# Mutating a minibinder against a DinB-like protein

The target, a bacterial DinB-like domain-containing protein: MRASGSDEPGPPRQAGWTPSEILRHVAESDRWYAARLSPDVSGMALPDDPAEAIRRADRAFIGVVRAWWSVWGETVVEREGEQWTVRKVLRRRTAHLREHAQQLAQWLGE

The starting binder, 65 residues long: SSSSSSGLSIAEQILEALSLIYEALSSQYRLIIDGIDADEDISDEARELAREIARAMRIVERQMQ

The predicted pose of the binder on its target:
Amino acid sequence: MRASGSDEPGPPRQAGWTPSEILRHVAESDRWYAARLSPDVSGMALPDDPAEAIRRADRAFIGVVRAWWSVWGETVVEREGEQWTVRKVLRRRTAHLREHAQQLAQWLGE
Amino acid sequence: SSSSSSGLSIAEQILEALSLIYEALSSQYRLIIDGIDADEDISDEARELAREIARAMRIVERQMQ
């Protein structure tokens, strides 16, 4: 059974997440992406403050990816029926960050 | 001019959120660039990923203006 991740559709603008909720989701998603390579980080606590949560999640993500850098693109890890590589984790995190930045920017456009 | 999570307008909260996302993209970009600089045999995929991240950073930076 595949555990759901941070791939949920974006919420409607009127009933969607607040900026704090979006930041929390981003931090949890970055933890989730890092856990694809190093499962130990899945239990890492995130601070209540969204800015600190993002920074801790980013630091953990970077640390995990740096540890895997020497095998960049060669090692495939399977988690819950899906294959992951360092490259895939980096691509998916980038797309996810960009998506939520656009979500936030749409609020300013209104 | 406090930077606490309370007391900020919605626009200020959004701009702070965009800044934090930019910082995360920047950390990732630097990681890849540092790896490319240390290894002269750079894969096309690593360069392509770095370009994708840089493009995302430019988009976010423009949104903060």

The site was largely helical. Binder helix 1 lay along hydrophobic target residues, including Leu23, Leu90, Leu97 and Leu104, and made hydrogen bonds to target Asp58 and Thr94. Binder helix 2 faced target Arg87, Arg91 and Arg98.

All structures and outcomes here are model predictions, untested by experiment. Each mutant was made from and compared with the reference, the best design up to that point. Residues belong to the binder unless labelled as the target's.

## 1. Ala24Tyr+Gln63Tyr

Ala24Tyr+Gln63Tyr ranked lower than the starting design. Ala24 had only grazed the target, whereas Tyr24 reached target Val26 and Ile54 and hydrogen-bonded to target Asp30. Tyr63 added contacts with target Ala101 and Gln102. Ile10, however, lost target Trp107, so the extra bulk may have disturbed the fit.

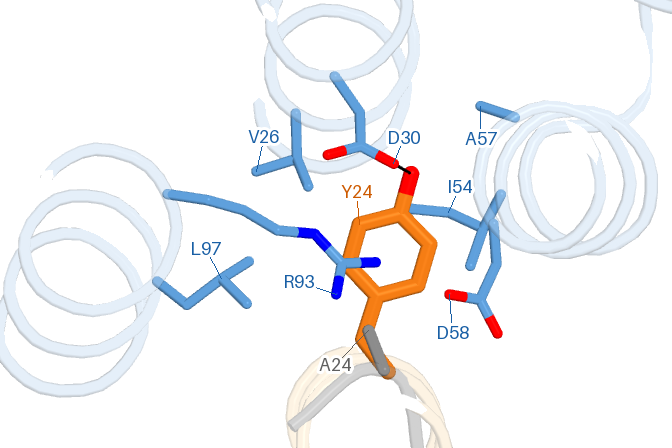
Ala24Tyr near target Val26, Asp30 and Asp58, with the old side chain gray, the new one orange and target residues blue. Here and below, any dashes link polar atoms that lie close in one sampled model; a bond that most other predictions lack is treated as absent in the text.

## 2. Ala17Ile+Ala24Val

Ala17Ile+Ala24Val came out behind in the prediction. Ile17 gained target Pro19 and Val24 rested against target Asp58 and Leu97, but Ile10 left target Pro19 and Trp107. Both new residues are β-branched, which may suit a closely packed helix less well than alanine.

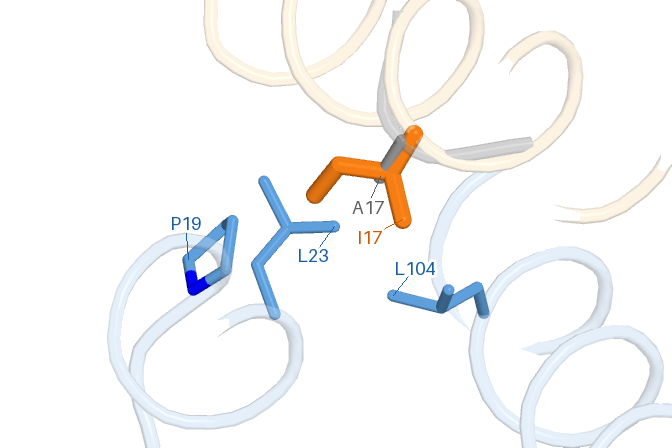
Ala17Ile beside target Pro19, Leu23 and Leu104.

## 3. Gln28Arg+Ala56Ser

Gln28Arg+Ala56Ser was far less likely to bind, by the model. Arg28 kept the hydrogen bond to target Thr94 but lost target Leu90, and Ser56 no longer met target Arg98. The binder shifted, separating Ile32 from target Trp69 and Leu90. A long, positive side chain was plausibly unwelcome near the target's arginines.

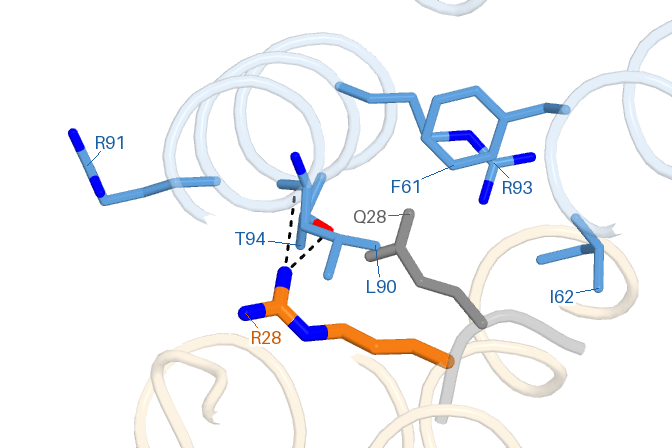
Gln28Arg among target Leu90, Arg91, Arg93 and Thr94.

## 4. Gln13Trp+Leu20Pro+Glu23Tyr+Gln63Val

Gln13Trp+Leu20Pro+Glu23Tyr+Gln63Val ranked far lower. Positions 13 and 63 kept their partners, but Tyr23 gave up the salt bridge to target Arg55, and Pro20 exchanged target Leu23 for Ile54. Proline lacks a backbone hydrogen-bond donor and may also have distorted helix 1.

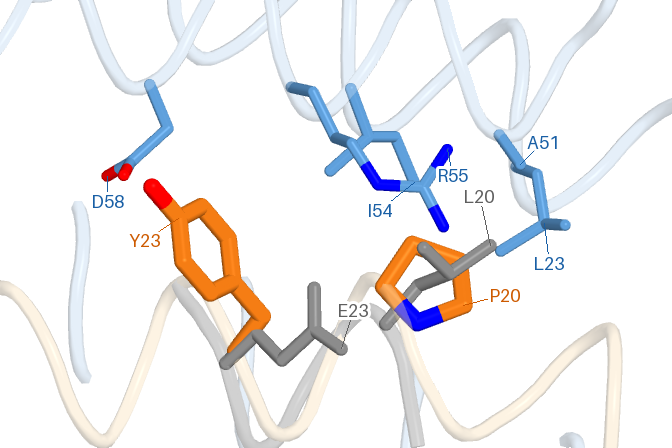
Leu20Pro and Glu23Tyr facing target Ala51, Ile54, Arg55 and Asp58.

## 5. Leu25Arg+Glu45Lys

With Leu25Arg+Glu45Lys, the binder fell far behind in the prediction. Leu25 had covered target Thr94 and Leu97, while arginine only brushed the latter. The charge reversal at 45 removed the salt bridge to target Arg87, and the binder moved. Both lost packing and charge repulsion probably contributed.

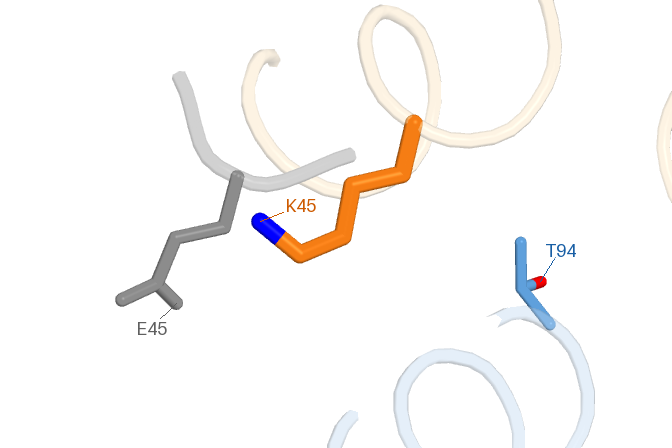
Glu45Lys near target Thr94, with the old binder superimposed on the new pose.

## 6. Leu25Thr+Ser27Gly+Leu31Ser+Leu49Arg

Leu25Thr+Ser27Gly+Leu31Ser+Leu49Arg ranked far below the reference. The replaced leucines had covered a surface including target Ile62, Val65, Leu90 and Leu97, and Ser27 had hydrogen-bonded to target Asp58. The model could not place this mutant reliably, so its contacts are unknown, although the loss of hydrophobic surface is a likely cause.

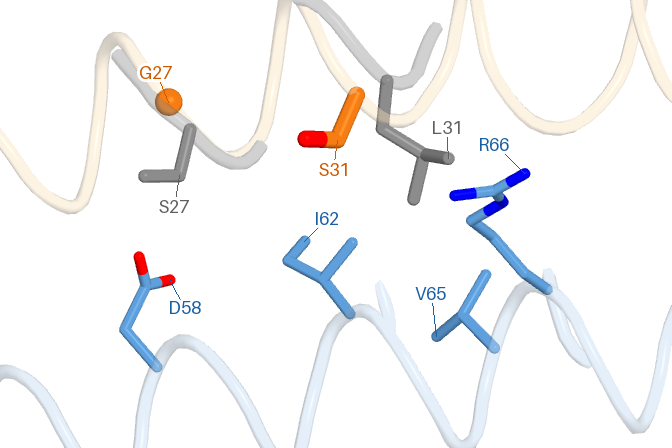
Leu31Ser and Ser27Gly with target Asp58, Ile62, Val65 and Arg66.

## 7. Gln13Met+Leu15Tyr+Ala17Leu+Ala24Asn

By the model, Gln13Met+Leu15Tyr+Ala17Leu+Ala24Asn was less likely to bind. Tyr15 stayed on target Leu108 and Asn24 met target Asp58. Leu17 reached target Pro19 as Met13 drew away from it, and Ile10 lost target Pro19 and Trp107. The resemblance to mutant 2 suggested limited room at 17 or 24.

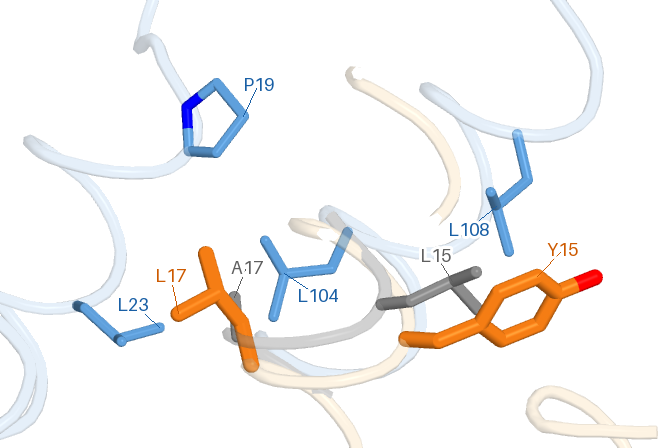
Ala17Leu and Leu15Tyr beside target Pro19, Leu23, Leu104 and Leu108.

## 8. Ala17Ser+Ala46Leu+Leu49Ile+Glu52Arg

Ala17Ser+Ala46Leu+Leu49Ile+Glu52Arg ranked lower. Ser17 kept alanine's partners. On helix 2, Leu46 met target Trp69 instead of Trp72, Ile49 lost target Leu90, and Arg52 abandoned the salt bridge to target Arg91. The charge reversal was a plausible cause, though it was not isolated.

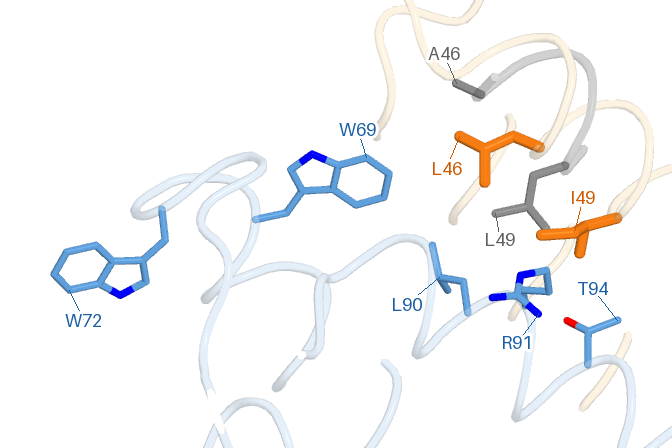
Leu49Ile and Ala46Leu near target Trp69, Trp72, Leu90 and Arg91.

## 9. Ala17Ser+Glu52Arg

The pair Ala17Ser+Glu52Arg also came out behind in the prediction. Ser17 still lay against target Leu23 and Leu104, while Arg52 traded the salt bridge for a glancing contact with target Thr94. The mutations at 46 and 49 were therefore not needed for a setback.

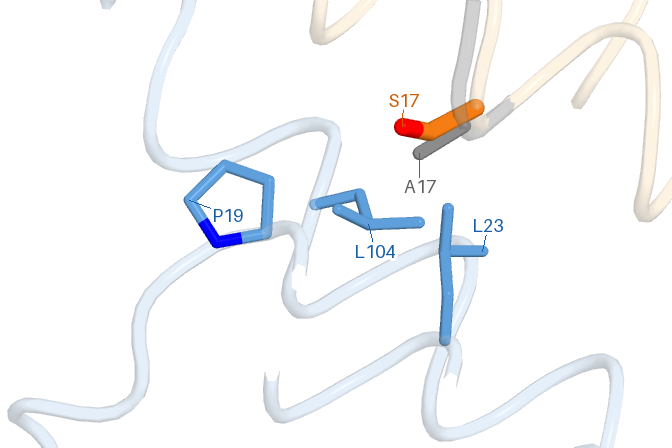
Ala17Ser with target Pro19, Leu23 and Leu104.

## 10. Ser5Phe+Ile59Phe

Ser5Phe+Ile59Phe came out ahead in the prediction and became the reference. Ser5, in the N-terminal loop, had no lasting partner, whereas Phe5 settled against target Pro19, Ser20, Leu23 and Pro50. On helix 2, Ile59 had hardly reached target Arg98, but Phe59 lay across target Arg98, Ala101 and Gln102. The rings probably helped by covering more surface without crowding the centre of the interface, although their effects were not separated.

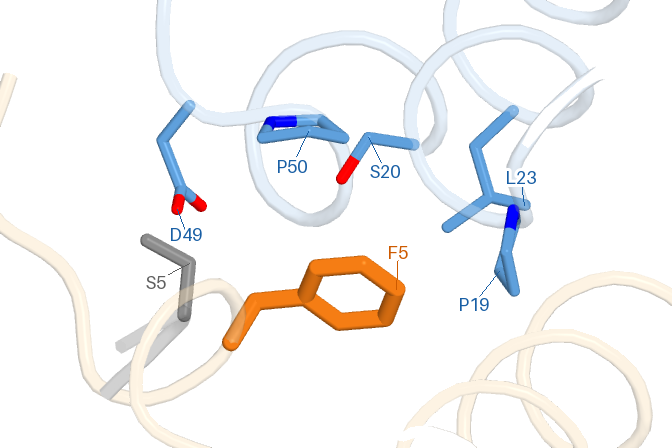
Ser5Phe beside target Pro19, Ser20, Leu23, Asp49 and Pro50.

## 11. Leu25Glu+Gln28Leu+Leu49Phe+Val60Gly

Leu25Glu+Gln28Leu+Leu49Phe+Val60Gly ranked far lower than the new reference. Leu28 could not make glutamine's hydrogen bonds to target Arg93, Thr94 and the Leu90 backbone, and Glu25 put a charge against hydrophobic target Leu97. Phe49 exchanged target Trp72 for Arg87. Gly60 lost target Ala101, as did its neighbour Phe59, perhaps because glycine loosened helix 2.

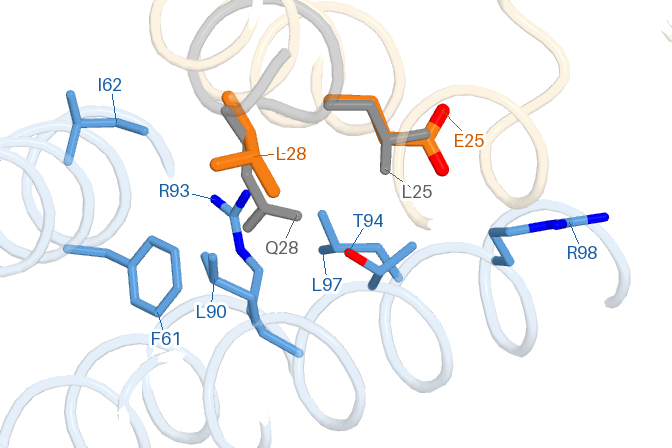
Gln28Leu and Leu25Glu facing target Leu90, Arg93, Thr94 and Leu97.

## 12. Ile14Val+Ala17Ser

Ile14Val+Ala17Ser ranked about level with the reference and was not kept. Val14 retained target Leu104, Trp107 and Leu108, and Ser17 retained target Leu23 and Leu104. This tolerance of serine pointed to Glu52Arg as the liability in mutant 9, though the backgrounds differed.

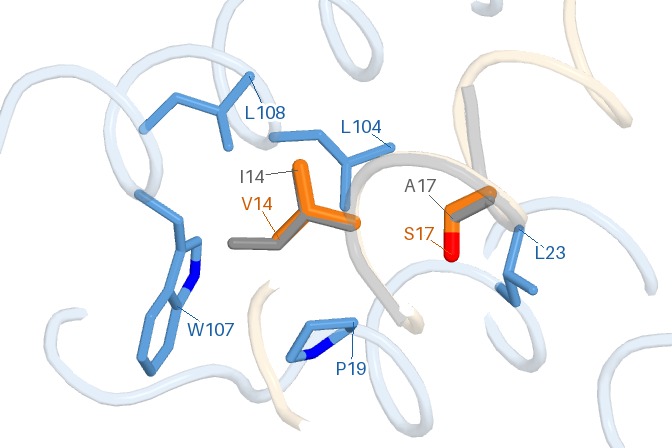
Ile14Val and Ala17Ser near target Leu23, Leu104, Trp107 and Leu108.

## 13. Ser3Glu+Ile21Gly+Glu52Thr+Phe59Met

Ser3Glu+Ile21Gly+Glu52Thr+Phe59Met was much less likely to bind, by the model. Position 3 remained free, but Gly21 lost isoleucine's contacts with target Leu97, His100 and Ala101, probably leaving a central cavity. Thr52 met target Ala101 and Gln102 in place of the salt bridge to target Arg91, and Met59 only skimmed target Ala105 and Gly109.

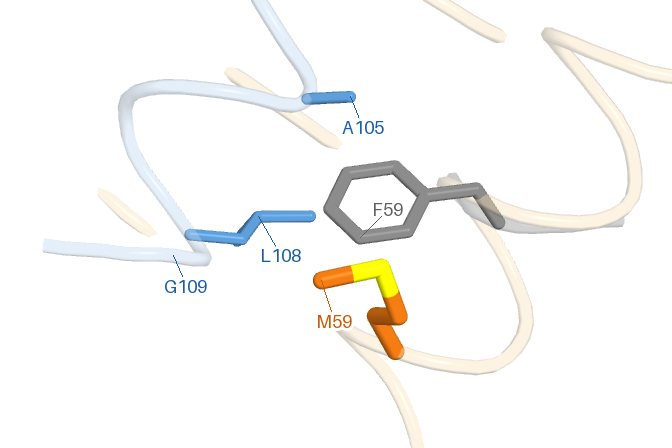
Phe59Met near target Ala105, Leu108 and Gly109, with the old binder superimposed on the new pose.

## 14. Ser1Asn+Ile14Val+Gly35Met+Leu49Ile

Ser1Asn+Ile14Val+Gly35Met+Leu49Ile ranked higher and was carried forward as the reference. Asn1 stayed free and Val14 kept isoleucine's partners. Met35 packed against target Trp69, which glycine had scarcely reached, while Ile49 kept target Arg91 and traded target Trp72 and Leu90 for Arg87. New salt bridges joined Asp34 to target Arg66 and Glu45 to target Arg91. Methionine suits both helices and aromatic neighbours, making it a plausible contributor, but it was not tested alone.

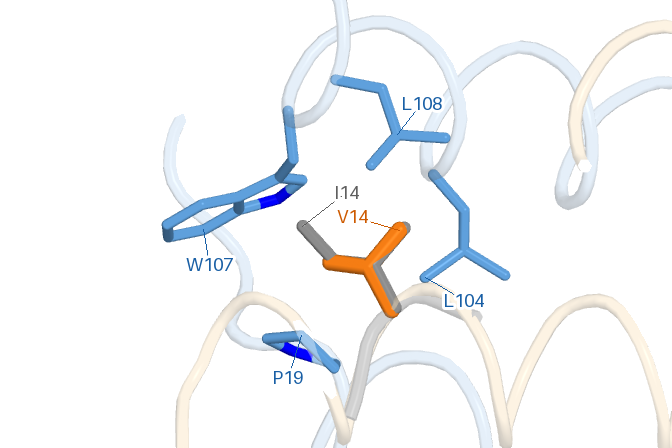
Ile14Val with target Pro19, Leu104, Trp107 and Leu108.

## 15. Leu15Ala+Leu20Met+Leu25Tyr+Asp34Ala

The prediction put Leu15Ala+Leu20Met+Leu25Tyr+Asp34Ala far behind. Ala15 lost target Leu108, Met20 lost target Arg55, and Ala34 gave up the salt bridge to target Arg66. Tyr25 gained hydrogen bonds to the target backbone at Thr94 and Arg98, yet Ile21 left target Leu97, suggesting that the ring crowded the core.

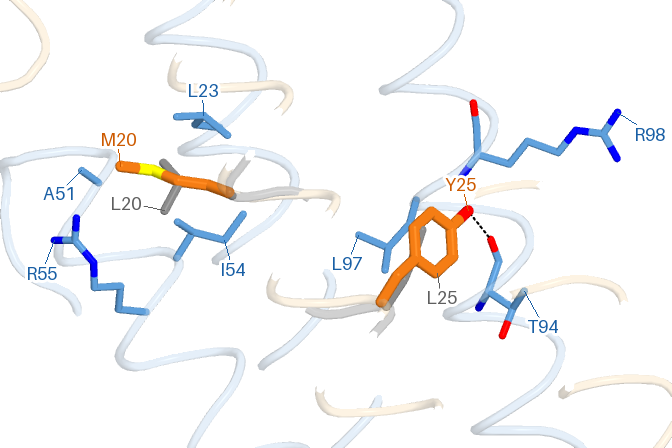
Leu20Met and Leu25Tyr facing target Ala51, Ile54, Thr94 and Leu97.

## 16. Leu15Arg+Glu16Phe+Met35Ile+Phe59Val

Leu15Arg+Glu16Phe+Met35Ile+Phe59Val came out roughly even in the prediction, so the reference stood. Arg15 and Ile35 kept target Leu108 and Trp69, respectively. Phe16 met target Ala51, and Glu23 took over its position's former salt bridge to target Arg55. Val59 only grazed target Arg98, so Phe59 was perhaps dispensable, or its loss was offset.

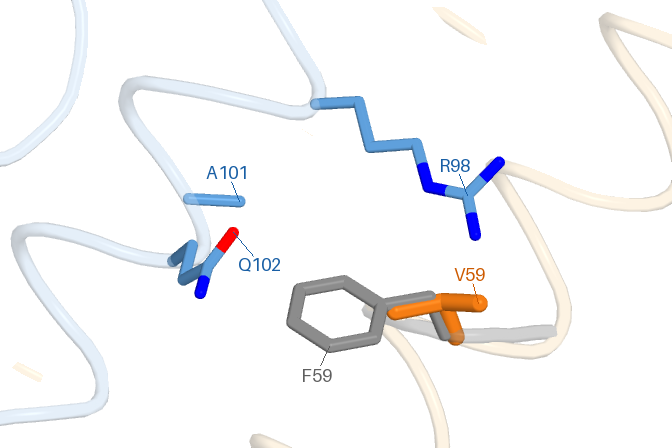
Phe59Val beside target Arg98, Ala101 and Gln102.

## The final design and what the target wants

The best design was mutant 14, which ranked far higher than the start and had a confidently predicted interface. It carried Ser1Asn+Ser5Phe+Ile14Val+Gly35Met+Leu49Ile+Ile59Phe.

Its sequence: NSSSFSGLSIAEQVLEALSLIYEALSSQYRLIIDMIDADEDISDEAREIAREIARAMRFVERQMQ

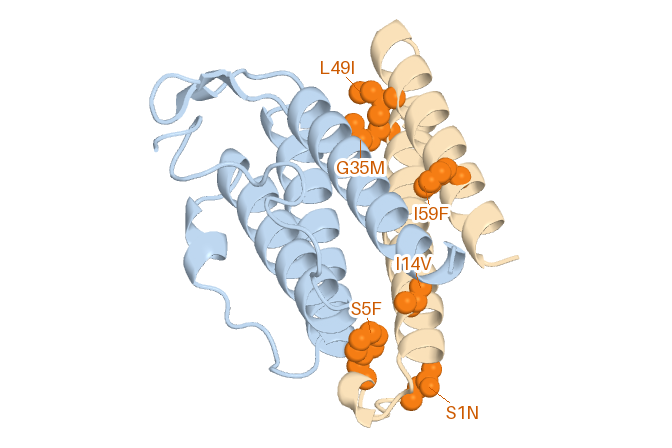
The final complex, with the target pale blue, the binder pale orange and side chains that differ from the start as orange spheres.

Because mutations came in groups, the preferences at single positions are inferences. The predictions favor an aliphatic core, with Ile21 and Leu25 on target Leu97 and Leu31 on target Ile62 and Val65, alongside Gln28 hydrogen-bonding to target Thr94. They favor small residues at 17 and 24, and acidic ones at 34, 45 and 52 opposite target Arg66, Arg87 and Arg91. At the edges they favor added hydrophobic cover: phenylalanine at 5, possibly also at 59, and methionine or isoleucine at 35 against target Trp69.

They argue against proline or glycine within the contacting helices, charged or oversized residues in the core, and positive charges at 45 and 52 facing the target's arginines.